# A minibinder against bacterial RlpA

The target was RlpA, an endolytic peptidoglycan transglycosylase that cuts the sugar strands of the bacterial cell wall. Its site combined strand and loop residues, with a small hydrophobic patch bordered by charged side chains.

Target sequence, possibly a single domain: MRLILLTLLSLTLTACSTFGPGSSDEGLASYYGSRHHGKKTASGEPFNQYALTAAHRTLPFGSKVRVTNLRNNKSVVVRINDRGPHVRKRIIDLSFQAAKDLDMLHDGVAPVRLQPLN

Starting binder, 91 residues: DGVYIELDSDGKGNEKAVKKFLKKAKKLGFSEKVLKKAKKEIEKVIKKLKKEPDIDFTFVELRREKGKTYFTEYSFDKDGNLIKRKKIRLD

This is the structural model for those sequences.
Amino acid sequence: MRLILLTLLSLTLTACSTFGPGSSDEGLASYYGSRHHGKKTASGEPFNQYALTAAHRTLPFGSKVRVTNLRNNKSVVVRINDRGPHVRKRIIDLSFQAAKDLDMLHDGVAPVRLQPLN
Amino acid sequence: DGVYIELDSDGKGNEKAVKKFLKKAKKLGFSEKVLKKAKKEIEKVIKKLKKEPDIDFTFVELRREKGKTYFTEYSFDKDGNLIKRKKIRLD
Repeated sequence: MRLILLTLLSLTLTACSTFGPGSSDEGLASYYGSRHHGKKTASGEPFNQYALTAAHRTLPFGSKVRVTNLRNNKSVVVRINDRGPHVRKRIIDLSFQAAKDLDMLHDGVAPVRLQPLN
Repeated sequence: DGVYIELDSDGKGNEKAVKKFLKKAKKLGFSEKVLKKAKKEIEKVIKKLKKEPDIDFTFVELRREKGKTYFTEYSFDKDGNLIKRKKIRLD
């Protein structure tokens, strides 16, 4: 169904359909604890908790993704530099800085929408 | 500010999580009237989880927004994808 909408070049909503079948653009986000700072990510880059980065199971490393906190509608753009999360209840693990910018540090978890960018 | 809970379709840990959620909500100053309504809504969520095979868990939050109290449900499949969203006002 979503692939058909991509092929029709409809109004302005095609950007919302960049995820393939079997993946989701909405789910729960969490963020890395400080103990991860400086450790090598799956991309080989050291994790910097103050950079705007995230882990995702399948998006290419280097991808830019707008993350919107559905609780408060705040957004942040992150770069994917790691794999995971491997906990089934989460779709993205954010850096500390990204979670701070989304105002989700207090709860530790937020419902989010992901929008890959060009 | 708010308080949240994750309720699993298999029921494991749900009872303890609900007690903790209501205790936290009371500490955040939600009224007893609101807490009773939230408990009833959580009980409905737990029943729904037993009957809806596509839902693996439901994230529930109780939150004040501009002086109003909202109960919000986000239901997810076993891969963590959001499949249902419901928000109601309790006061």

The binder's F57, F59, Y74 and F76 covered the patch around target L28 and P111. Its E6, D8, D56 and E61 paired with basic target residues, while a loop ran past target E26 and R88. All structures and binding effects here were computed rather than measured, and may be mistaken.

Each variant was made from, and compared with, the running best, initially the starting binder. Mutations always refer to the binder.

## The second strand

F59I with E61K made the modelled interaction much weaker, and no reliable pose emerged. F59 had rested on target L28, and E61 had formed a salt bridge with target R71. A lysine facing that arginine could repel it, though the smaller isoleucine may also have mattered.

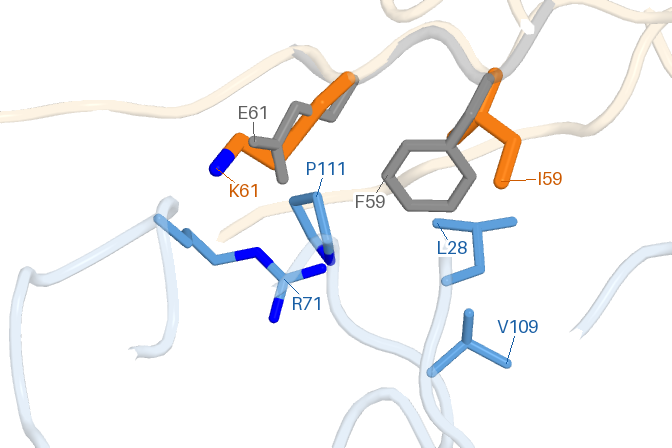
E61K and F59I overlaid on the earlier pose near target L28 and R71, with old side chains gray, new ones orange and target residues blue. Here and below, any dashes link polar atoms that lie close in one sampled model; the text follows the consensus of the predictions, so the two can differ.

## The loop and the first strand

D79R strengthened the modelled interaction and became the running best. Both old and new side chains only grazed target R57, R88 and I91, so the contacts did not explain the gain.

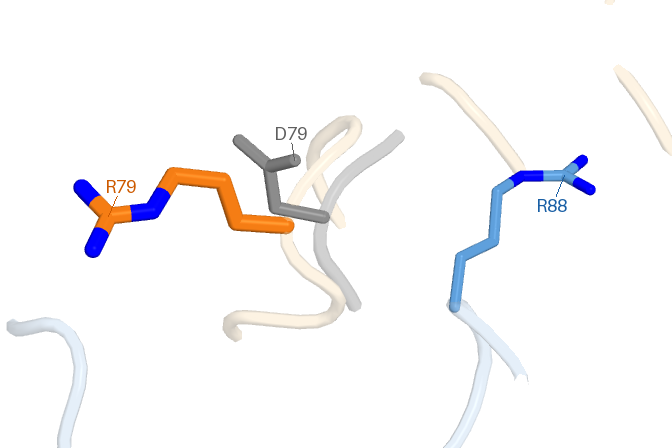
D79R beside target R88.

With R79M and L82T, the modelled interaction weakened. M79 gained a hydrogen bond from its backbone to target R57. T82 still lay against target E26 and bonded to its backbone, but the backbone-to-backbone bond made by L82 was gone. Binder F59 also lost contact with target V109, leaving several possible causes.

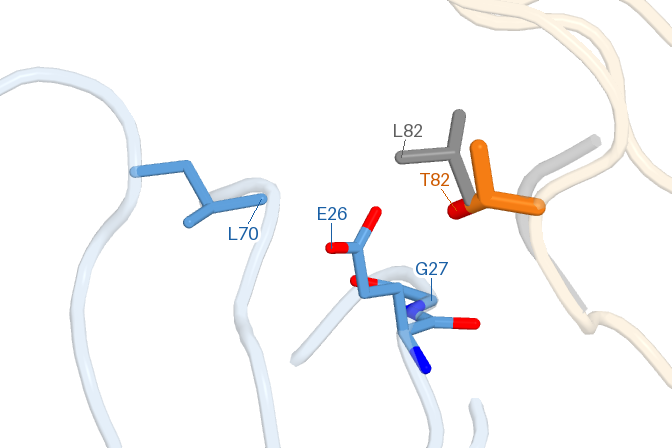
L82T near target E26, G27 and L70.

Y4N with N81K gave a stronger modelled interaction, and both were carried forward alongside D79R. Y4 had packed against target V109 and N81 against target S24, whereas their replacements hardly reached the target. Binder E6 and E61 gained packing on target L28 and R71 respectively, so the benefit may have come indirectly, from either mutation or both.

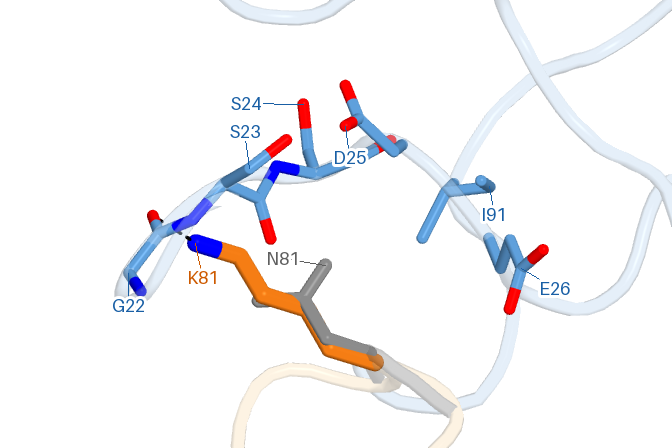
N81K near target S24, D25 and E26.

## The charged rim

Combining E6D and R63E weakened the modelled interaction sharply. D6 kept the salt bridges to target K89 and R90. At position 63, packing on target R71 vanished, and a salt bridge to target D107 gave way to acid facing acid. That repulsion was a plausible contributor, although neither mutation was tested alone.

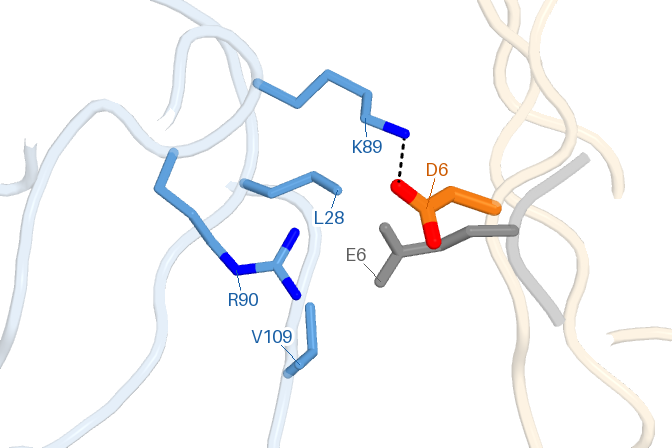
E6D among target L28, K89, R90 and V109.

## The loop beside target R88

R79N with G80S left the modelled interaction about the same, so neither was kept. N79 made no lasting contact, while S80 added a hydrogen bond to the backbone of target R88, which glycine had only brushed. Binder K81 gained a salt bridge to target D25, but binder D8 lost its bridge to R88.

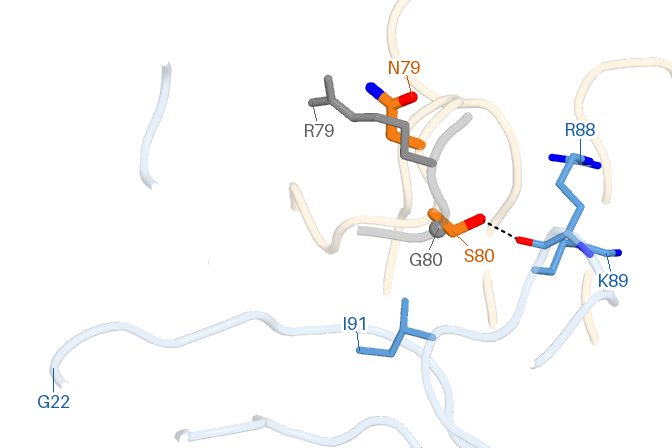
G80S and R79N near target R88, K89 and I91.

G80S alone also left the modelled interaction essentially unchanged. The serine again bonded to the backbone of target R88, and it packed against target K89. An added hydrogen bond need not help, since polar groups must give up water to form it.

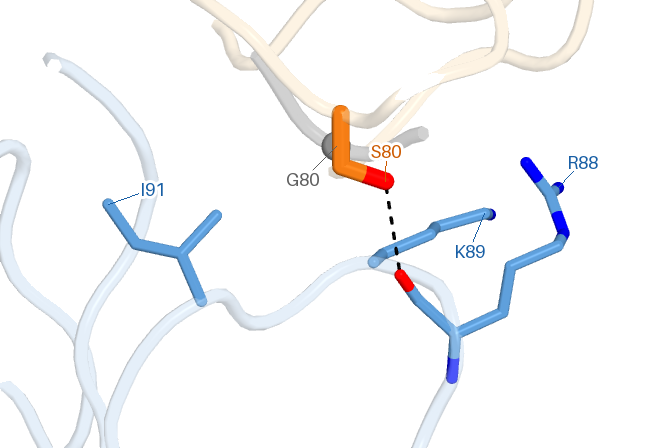
G80S beside target R88, K89 and I91.

## The aromatic patch

Pairing F59Y with G80S made no appreciable difference to the modelled interaction. Tyrosine covered target L28 and V109 as phenylalanine had, suggesting room for a hydroxyl, and S80 repeated its contacts. Binder E6 lost its packing on L28, and binder D8 its bridge to target R88.

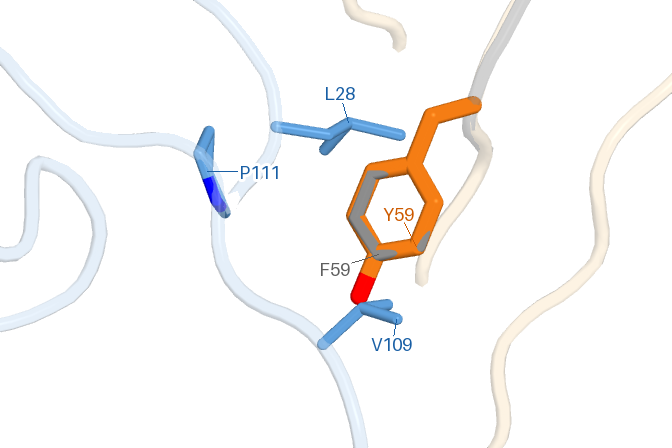
F59Y near target L28, V109 and P111.

The modelled interaction became far weaker with F57L and R85F. Leucine still touched target L28 and K89, but F85 made no stable contact where arginine had formed a salt bridge with target E26. Other links broke too, including the backbone bond between binder L82 and E26. Either mutation could have unsettled the interface.

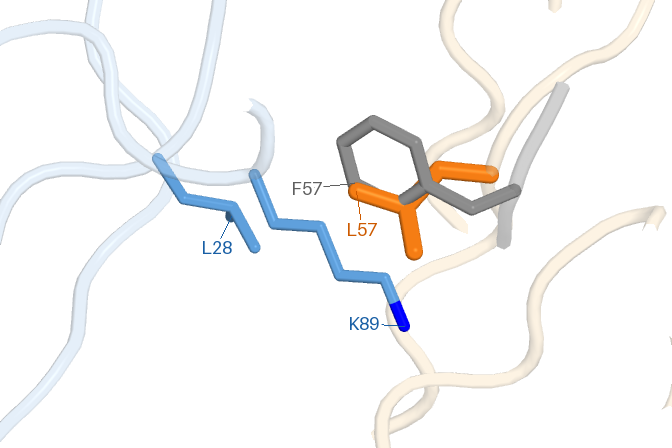
F57L near target L28 and K89, with the old binder overlaid on the new pose.

F57E by itself greatly weakened the modelled interaction and left no trustworthy pose. The ring had lain against target L28 and K89. Despite that nearby lysine, the position appeared to need hydrophobic bulk rather than a complementary charge.

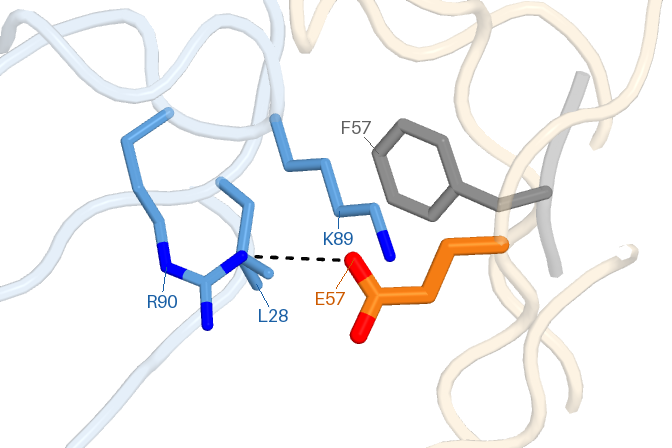
F57E near target L28, K89 and R90.

Y74P likewise produced a much weaker modelled interaction, without a dependable pose. Y74 had packed against target P111. Proline removed the ring and also lacks the backbone NH used in strand pairing, so it may have disturbed the binder's own sheet.

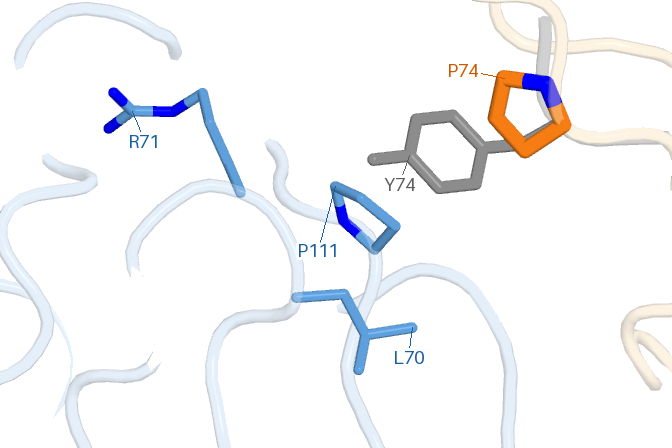
Y74P overlaid on the earlier pose near target L70, R71 and P111.

## The acids facing target R88, K89 and R90

E6D with K78H weakened the modelled interaction severely. The shorter D6 kept the bridge to target R90 and touched target K89, but lost the bridge to K89 and the packing on target L28. Position 78 went from grazing target R88 to no steady contact. Lost reach at position 6 was a possible cause, though D6 had kept those contacts in its earlier pairing.

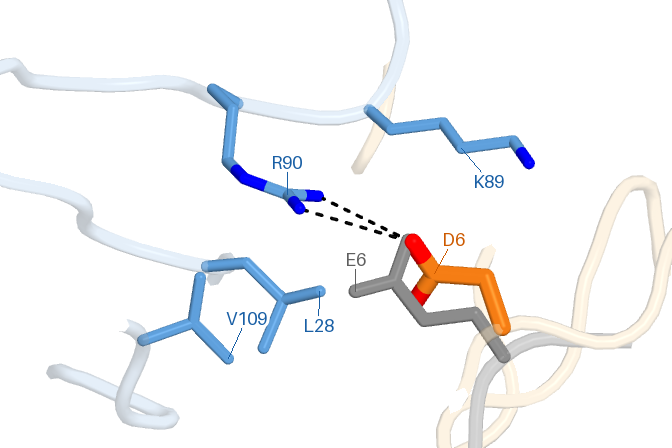
E6D near target L28, K89 and R90.

A weaker modelled interaction followed D56E with R63Q. E56 preserved the packing and salt bridge with target R88. Q63 still lay against target R71 and removed a like-charge pairing there, but gave up the bridge to target D107. Binder E6 and D8 lost contacts too, so that bridge may have been only part of the cost.

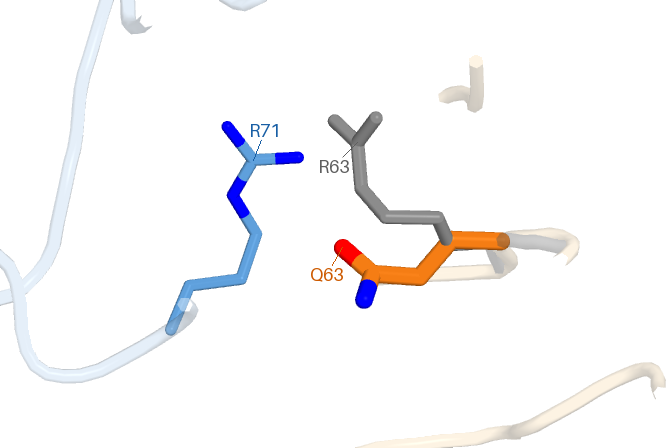
R63Q beside target R71, with the old binder overlaid on the new pose.

Under E6N and K78F, the modelled interaction grew much weaker. Neutral N6 lost the bridges to target K89 and R90 and scarcely met target L28. F78, like the lysine before it, only skimmed target R88. The contacts pointed toward position 6 without isolating it.

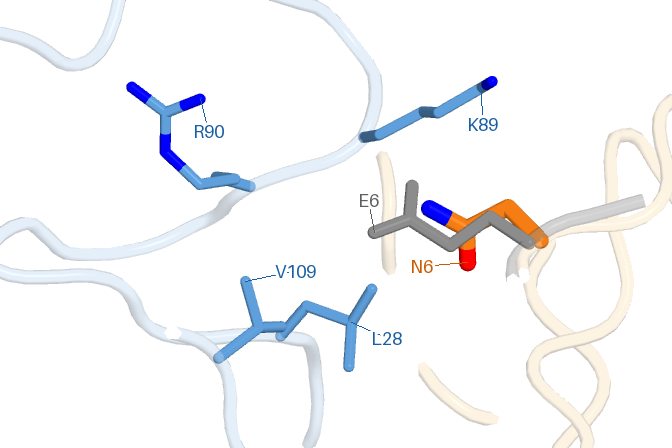
E6N near target L28, K89 and R90.

## Around target E26 and L28

F57M and L82M together weakened the modelled interaction. M82 retained leucine's packing and backbone bond with target E26, but M57 touched target K89 without reaching target L28. Binder E6 also lost its hold on L28 and K89. A flexible methionine perhaps filled this space less well than a ring.

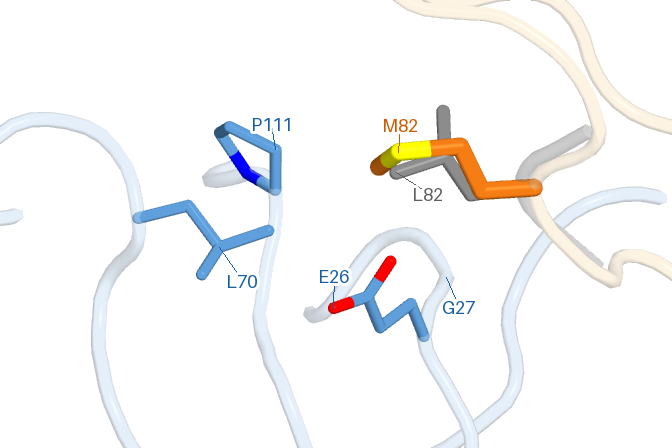
L82M near target E26, G27 and L70.

On its own, L82Q gave a weaker modelled interaction. Its backbone still donated or accepted a hydrogen bond with target E26, but the packing and backbone-to-backbone pairing were lost. Binder F76 gained contact with E26, which did not compensate. Leucine's shape probably helped seat this loop.

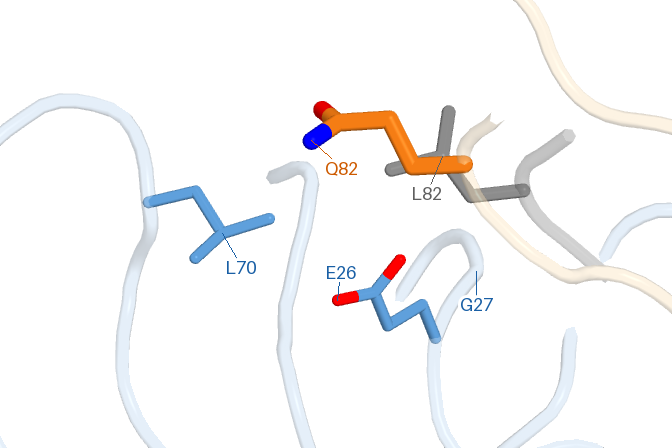
L82Q near target E26, G27 and L70.

E6I with L82E made the modelled interaction far weaker, with no credible pose. Isoleucine could not replace the bridges from binder E6 to target K89 and R90, and E82 put an acid where leucine had met target E26. Either change could have been responsible.

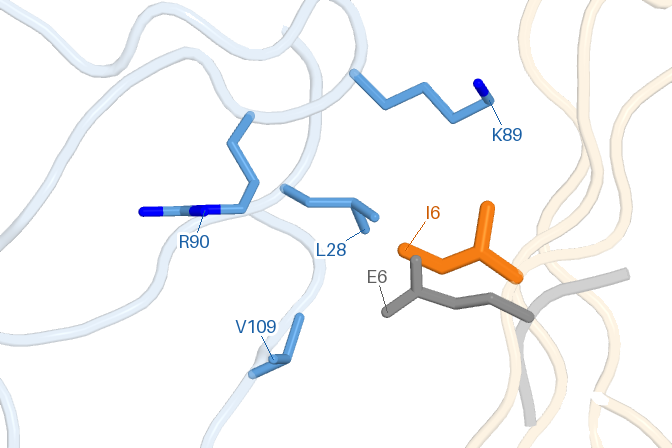
E6I near target L28, K89, R90 and V109.

## What this site asks of a binder

The best design overall carried Y4N, D79R and N81K. Its modelled interaction was much stronger than the starting binder's and its predicted pose was confident, although none of these residues made a firm target contact.

Final binder: DGVNIELDSDGKGNEKAVKKFLKKAKKLGFSEKVLKKAKKEIEKVIKKLKKEPDIDFTFVELRREKGKTYFTEYSFDKRGKLIKRKKIRLD

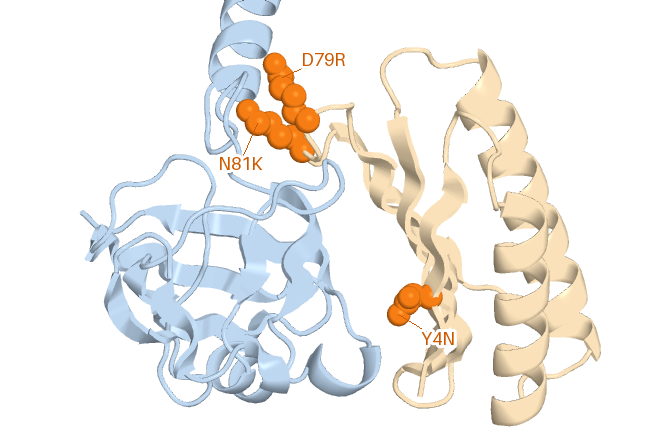
The final complex, with the target pale blue, the binder pale orange and side chains that differ from the start as orange spheres.

The predictions favored an aromatic center: binder F57 on target L28 and K89, phenylalanine or tyrosine at 59 over L28 and V109, and Y74 on target P111. Binder F76, never varied, covered target G27 and L28. Leucine was preferred at binder position 82, packing on target E26 and pairing with its backbone.

Around that center, the predictions favored complementary charges, though the evidence came from paired mutations or contacts alone. Binder E6 reached target K89 and R90, binder D8 and D56 met target R88, and binder E61 met target R71. Binder R63 and R85 paired with target D107 and E26 respectively.

The changes to avoid, by these predictions, were an acid at binder position 57, proline at 74 and glutamine at 82. Less certainly, they included shortening or neutralizing binder E6, giving up the ring at 57, and removing or reversing the charges at 61, 63 and 85.